Researcher: The target is a eukaryotic ACB domain-containing protein, and the binder is a 92-residue minibinder.

Target sequence: MSAQSESFQKAVEDSKKLTSKPGPTELLELYALYKVGTGEDFSKATAPGMFDMKGKAKYNAWKKVAEEDKLTPEAAQAKYVELVEKLKGTYGYDANKVPETVGA

Starting binder sequence: SLAEGGANESPEAKRQRKERILSVIWERLDPLERLINALQERLEKHPGSLNYELIKRIKKRAEAAYIFLDGAFLVLLASDDPNVVFKWIRQQ

This is the structural model for those sequences.
């Protein structure tokens, strides 16, 4: 069970308060860093079907961070924080925005 | 714009155009996936139907469109130059 830093927890909340939606590349990287940062075990991931491109993209992004980059949860959390700070600059941030109710 | 950028396009403008094109493709794949899954389920439930071969042909067309968009997405995702996807499309 991986501990989550306070900065990581804040970044997760901030990522839901962007005023414009990031593109697919950025969303996939956030997803992959989140899965590794929270300690999810990629070896237990279910491979998606042929006609599930979004599922394939998520699976491959997670695999890359977990098995190719071999990021520890702590390193993934730090990179997640860094990415969210960049996205706040690019897409805008509103601390008072109500987060979307549907999670991942 | 989604169109090919000119020679003076900044690196940040290229990146943003890449993300917009990826978003367009990303949003088109959901209805195709739902259509393919619905057609597949119908073929499995009604193998003797009079429309079986017609439905199978429609499914193949939907799958080809899906594979085309998936290919375009992968080519674009892998490149720093979003114009690569338009060149790839012309070659298909």
């Amino acid at each position: 069970m991986s501990a989550q830093s306070e900065s990581f927890q804040k970044a997760v909340e901030d990522s839901k308060k962007l005023t414009s939606k990031p593109g697919p590349t950025e969303l996939l990287e956030l997803y992959a860093l989140y899965k590794v940062g929270t300690g999810e075990d990629f070896s237990k991931a279910t491979a998606p079907g042929m006609f599930d491109m979004k599922g394939k993209a998520k699976y491959n992004a997670w695999k890359k961070v977990a098995e190719e980059d071999k990021l520890t949860p702590e390193a993934a959390q730090a990179k997640y924080v860094e990415l969210v700070e960049k996205l706040k600059g690019t897409y805008g941030y509103d601390a008072n925005k109500v987060p979307e109710t549907v999670g991942a | 714009s989604l169109a090919e950028g000119g020679a003076n396009e900044s690196p940040e403008a290229k990146r943003q155009r890449k993300e917009r094109i990826l978003s367009v493709i990303w949003e088109r794949l959901d209805p195709l996936e739902r259509l393919i899954n619905a057609l597949q389920e119908r073929l499995e439930k009604h193998p003797g139907s009079l429309n079986y071969e017609l439905i199978k042909r429609i499914k193949k067309r939907a799958e080809a469109a899906y594979i085309f968009l998936d290919g375009a997405f992968l080519v674009l995702l892998a490149s720093d130059d979003p114009n690569v996807v338009f060149k790839w499309i012309r070659q298909q």

Where do they meet?

Modeller: Binder helices 1 and 2 lie mainly against two stretches of the target. One includes P24, T25, E26 and L28; the other has nonpolar F51 and M53 among charged D52, K54 and K56. All the structures and binding effects here are computed estimates, untested by experiment.

Researcher: Does the first step, Y52D in the binder, improve binding to the target?

Modeller: Yes, in the prediction. Neither tyrosine nor aspartate at this helix 2 position keeps a contact with the target, and elsewhere binder W26 loses touch with target A57, so the contacts don't explain the gain. Y52D joins the parent sequence, the best design so far, on which each next substitution is made.

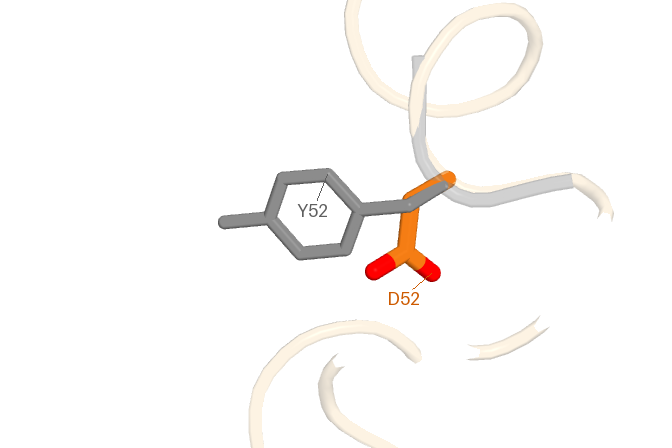
Y52D, with the old binder laid onto the new pose, the old side chain gray and the new one orange; target residues, blue in close-ups, are too distant to appear. Throughout, dashed lines are the polar contacts of just the one model drawn; some don't hold up in repeat predictions, and the text doesn't count them.

Researcher: How does K18S compare with the parent sequence in affinity?

Modeller: It is predicted to fall far short. K18, on binder helix 1, only grazes target T25, yet with serine the binder cannot be placed reliably. So faint a contact hardly explains that; perhaps serine supports the helix less well. K18 stays.

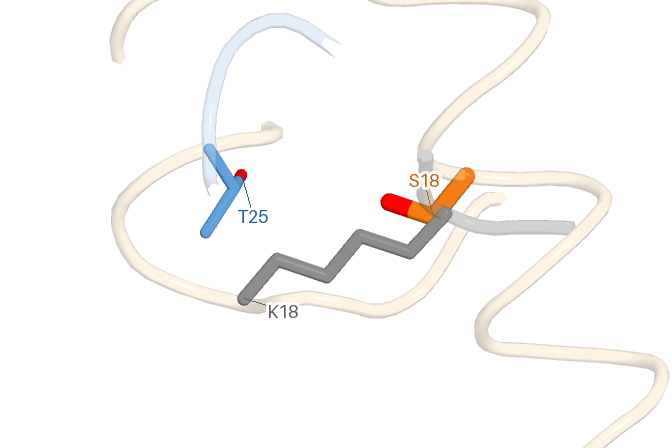
Binder substitution K18S, with target T25.

Researcher: After E19D, how well does this binder bind?

Modeller: Less well than before, the prediction suggests. On helix 1, both acids rest against target G23 and T25, hydrogen-bond to T25's backbone and side chain, and sit near the like-charged target E26. Aspartate also touches target P24, which binder F73 leaves. The shorter side chain may need a less favorable fit to keep those bonds. E19 is retained.

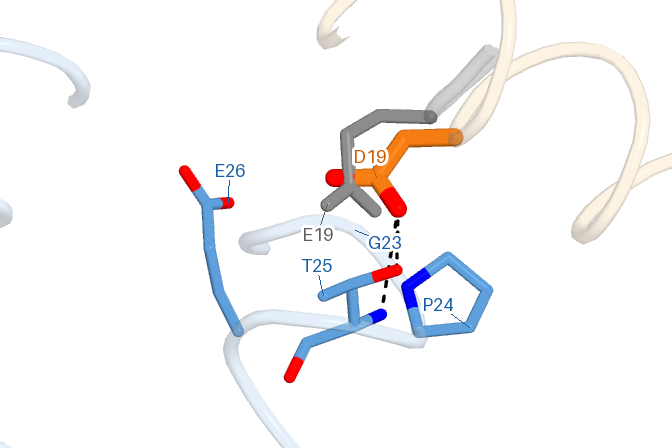
E19D beside target G23, P24, T25 and E26.

Researcher: Is the I67F variant a stronger or weaker binder than the parent sequence?

Modeller: Neither, it is modelled as about on par. I67, on helix 2, lies against target F51. Phenylalanine keeps that contact and reaches target M50 too, but covering more of this loop brings no evident benefit, so I67 remains.

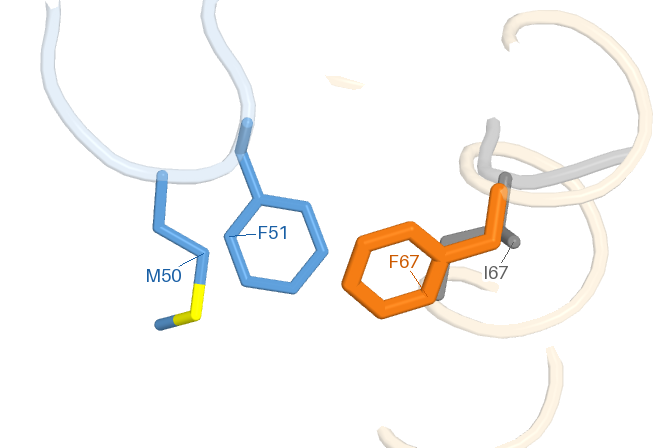
I67F with target M50 and F51.

Researcher: What's the effect of W26D on binding?

Modeller: Negative, and by a large predicted margin. In the parent sequence, W26 on helix 1 presses against target P24 and K54, with a backbone hydrogen bond to the latter. Aspartate yields no dependable bound arrangement, probably because a small charged group cannot replace a broad ring against proline and the hydrocarbon stem of lysine. W26 stays.

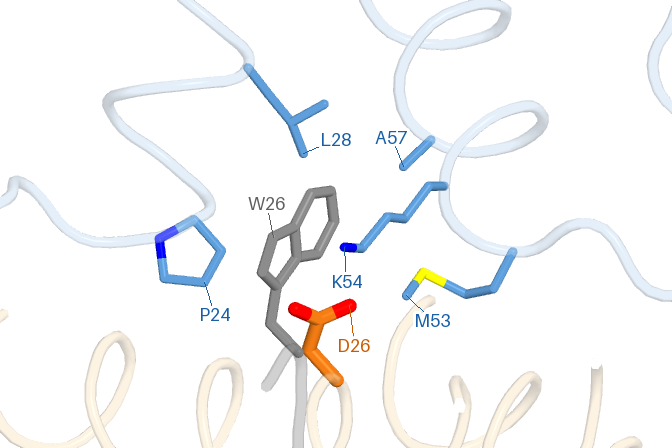
W26D among target P24, L28, M53, K54 and A57.

Researcher: Does D70E improve binding?

Modeller: Yes, it is predicted to. Both residues at this helix 2 position touch target M53 and form a salt bridge with target K56. The partners are unchanged, so it is only an inference that glutamate's extra methylene lets it reach them more comfortably. D70E is carried forward.

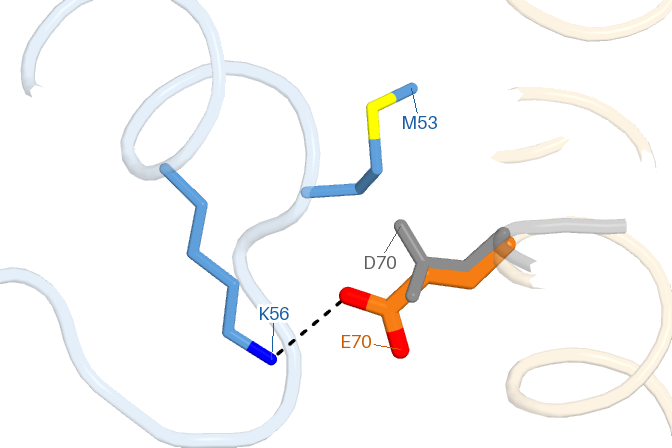
D70E with target M53 and K56.

Researcher: How does L77K measure up to this new parent sequence?

Modeller: It matches it closely in computed affinity. L77, on helix 2, just brushes target T25, and lysine makes no lasting contact. There seems to be little to lose at this edge of the interface. The substitution is not kept.

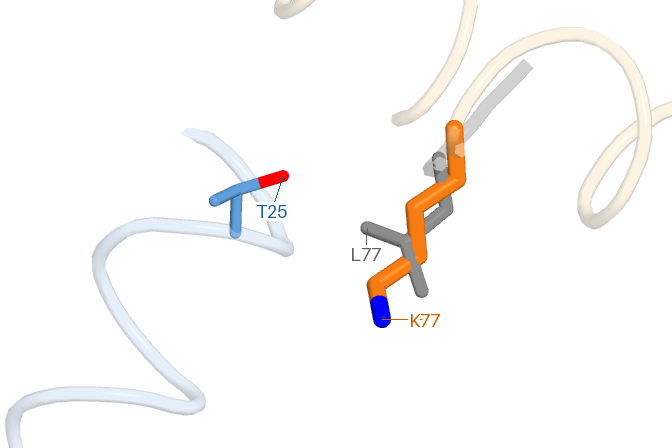
L77K near target T25.

Researcher: How well does the binder bind after L29E?

Modeller: Far less well, by the prediction. L29, on helix 1, sits against target M53, and with glutamate the complex has no trustworthy model. Putting a charge against methionine's nonpolar side chain likely means shedding water for little return. The step is dropped.

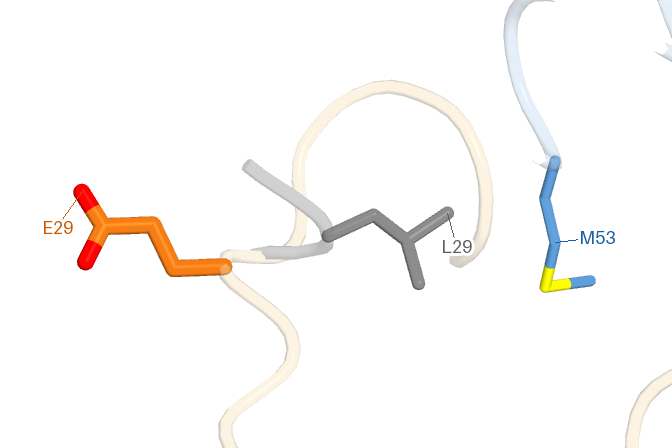
L29E beside target M53.

Researcher: Is L29F, at the same position, stronger or weaker than the parent sequence?

Modeller: Stronger, as modelled. Phenylalanine keeps the contact with target M53. Around it, binder L74 now meets M53 while binder W26 leaves it, and binder D30 settles against target K54. A larger nonpolar side chain plausibly fills this space better, and aromatic rings often pair well with methionine. L29F enters the parent sequence.

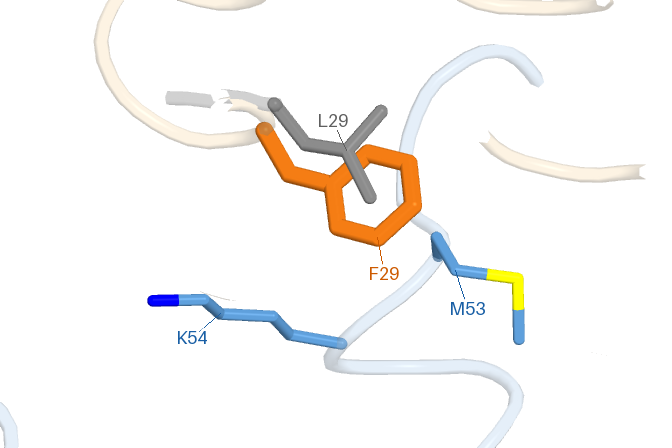
L29F with target M53 and K54.

Researcher: What does D30E do to binding?

Modeller: Neutral is the prediction. D30, on helix 1, leans on target K54 and forms a salt bridge with it. Glutamate holds no steady contact, while binder E33 gains one with target F51. Either the bridge contributes little or the new contact offsets its loss. D30 remains.

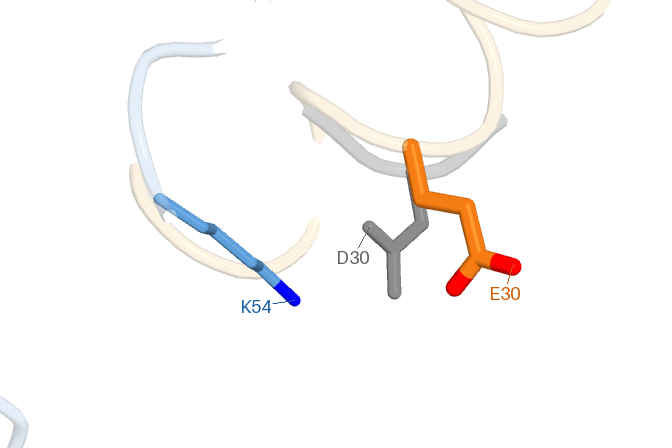
D30E near target K54.

Researcher: Does L77T improve binding?

Modeller: No, it's expected to be roughly neutral. The smaller, polar threonine gives up leucine's glancing contact with target T25, which again appears to matter little. The parent sequence is unchanged.

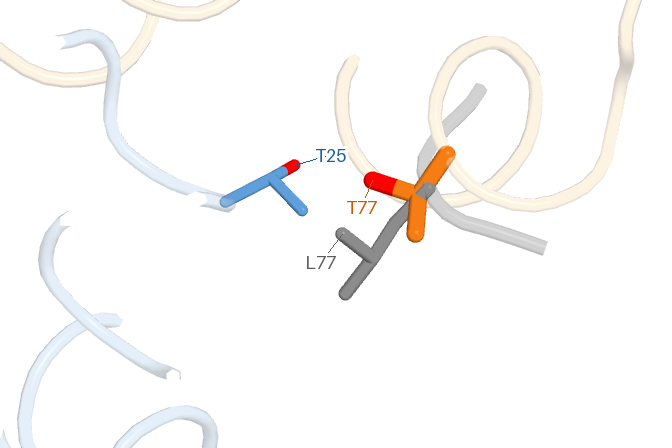
L77T near target T25.

Researcher: How does L77K compare now that the parent sequence carries F29?

Modeller: Its predicted affinity is again a close match. Lysine finds no stable partner where leucine skims target T25, so the change at binder position 29 does not seem to alter this tolerance. L77 stays.

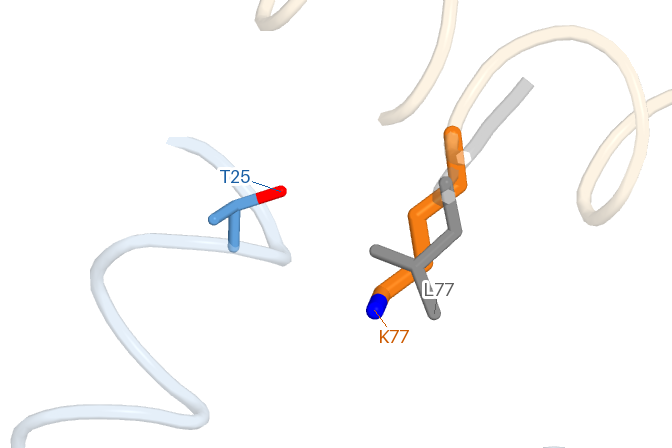
L77K, shown with target T25.

Researcher: After W26Y, how well does it bind?

Modeller: Less well than before, in the model. Tryptophan spans target P24, L28, K54 and A57. Tyrosine keeps P24 and K54 and picks up target M53, but loses L28 and A57. Binder E70 and L77 gain contacts, whereas binder D30 and L74 lose packing and binder E27 loses its salt bridge to target K21. The double ring probably bridges the two target stretches better, and W26 is retained.

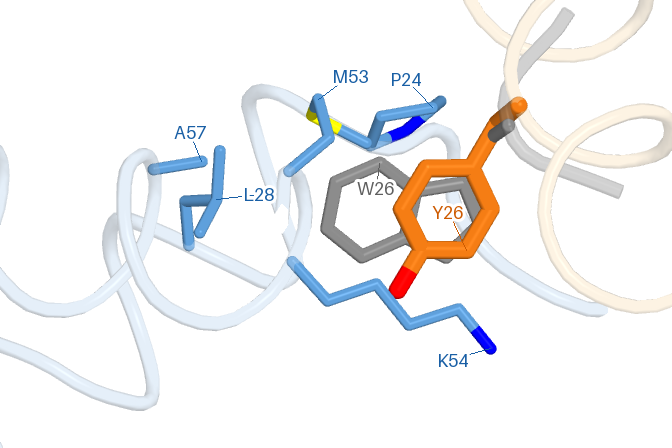
W26Y among target P24, L28, M53, K54 and A57.

Researcher: Is the E70L variant stronger or weaker than the parent sequence?

Modeller: Much weaker, by prediction. Leucine still touches target M53 but cannot form the salt bridge to target K56. Binder I67 also loses target F51, and binder L74 leaves M53 as binder W26 returns to it. A purely nonpolar group may be poorly suited beside the lysine's charge. E70 stays.

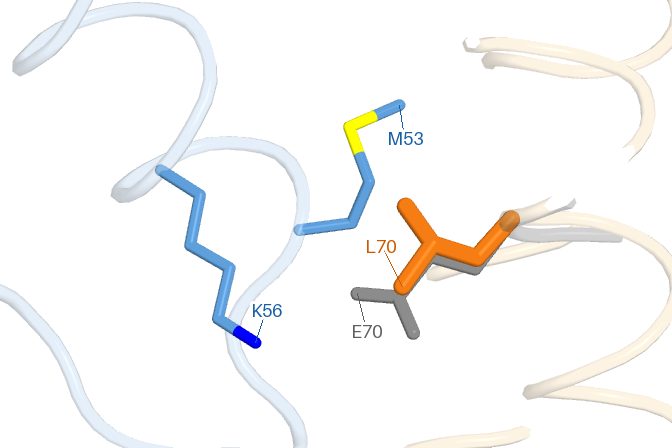
E70L with target M53 and K56.

Researcher: What's the effect of Y66I?

Modeller: Positive, and the computed gain is large. Y66, on helix 2, hydrogen-bonds to the backbone of target F51, D52 and M53, and lies against F51 and M53. Isoleucine keeps that packing without the bonds. Binder E33 now meets target F51 and D52, binder F73 gains target L28, and binder F73 and L74 both leave M53. A compact nonpolar side chain may let the helices seat better, and hydrogen bonds can be worth little when water could supply them instead. Y66I is carried forward.

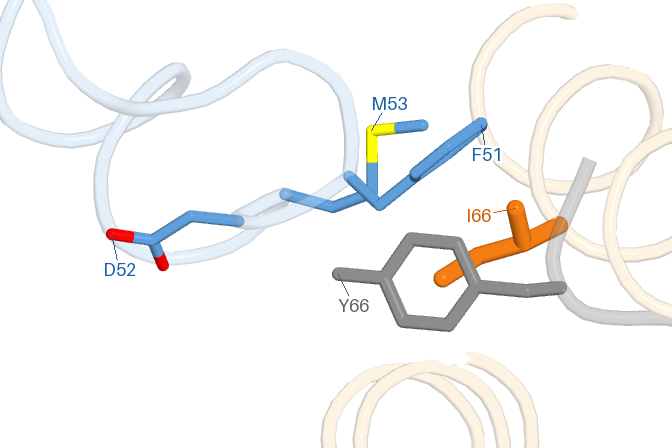
Y66I beside target F51, D52 and M53.

Researcher: Does E70Q improve binding?

Modeller: No, it's predicted to be about neutral. Glutamine keeps the contact with target M53 and loses the salt bridge to target K56. Leucine loses that bridge too, so length and polarity may matter more here than charge, although the two substitutions are made in different parent sequences. E70 remains.

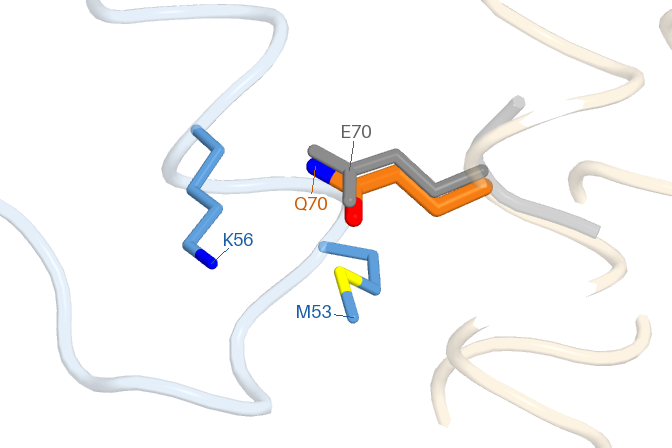
E70Q with target M53 and K56.

Researcher: Where does L77Y stand against the parent sequence?

Modeller: Nearly level in modelled affinity. In this parent sequence, L77 rests on target T25 and L28, and tyrosine does the same. Its ring and hydroxyl find no additional partner, and the substitution is not adopted.

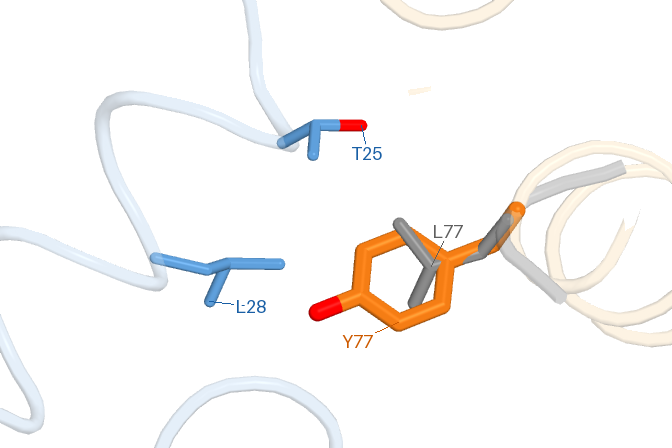
L77Y with target T25 and L28.

Researcher: After F29M, how well does the binder bind?

Modeller: It is expected to bind less well. Both side chains touch target M53 and K54, so the contacts alone don't explain the drop. Flexible methionine may offer a less well-defined surface than the rigid ring. F29 stays.

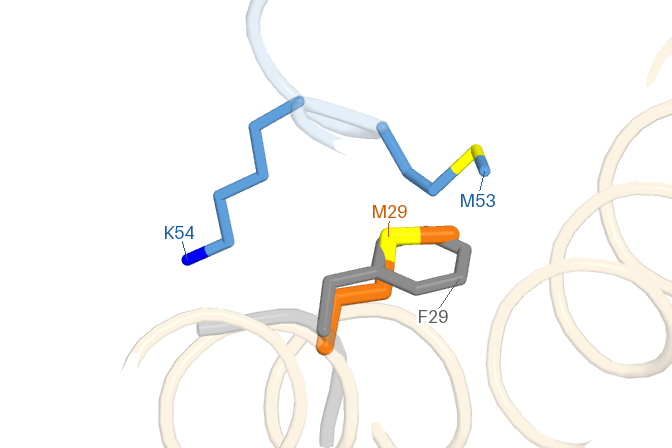
F29M beside target M53 and K54.

Researcher: Which design is best overall?

Modeller: The one combining L29F, Y52D, Y66I and D70E. It is predicted to bind far better than the start, with a confidently modelled interface.

Final binder sequence: SLAEGGANESPEAKRQRKERILSVIWERFDPLERLINALQERLEKHPGSLNDELIKRIKKRAEAAIIFLEGAFLVLLASDDPNVVFKWIRQQ

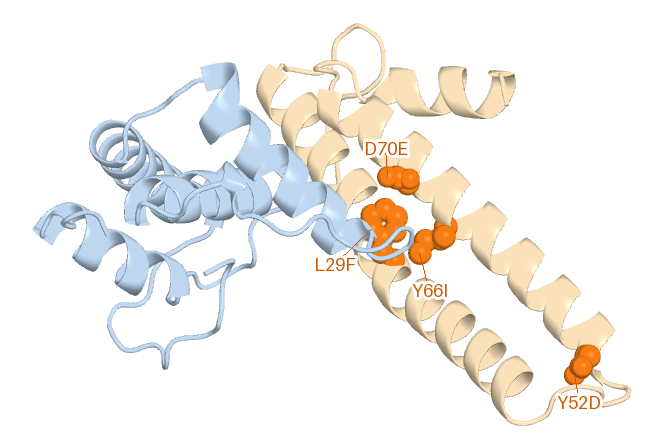
The whole final complex, with the target pale blue, the binder pale orange and the side chains that differ from the start as orange spheres.

Researcher: What does this target want from a binder?

Modeller: The predictions favor nonpolar cover over target P24, L28, F51 and M53. On binder helix 1, that means tryptophan at 26, ahead of tyrosine, and phenylalanine at 29, ahead of leucine or methionine. On helix 2, it means compact isoleucine at 66, even at the cost of tyrosine's hydrogen bonds, with isoleucine or phenylalanine at 67.

Around that core, they favor long polar side chains on the binder: glutamate at 19 against target T25, and glutamate or glutamine at 70 near target K56. They also prefer binder K18 and D52, for reasons the contacts leave open. Binder position 30 accepts either acid, and 77 tolerates every replacement tried. The changes they count against most are acids at binder positions 26 or 29, leucine at 70 and serine at 18.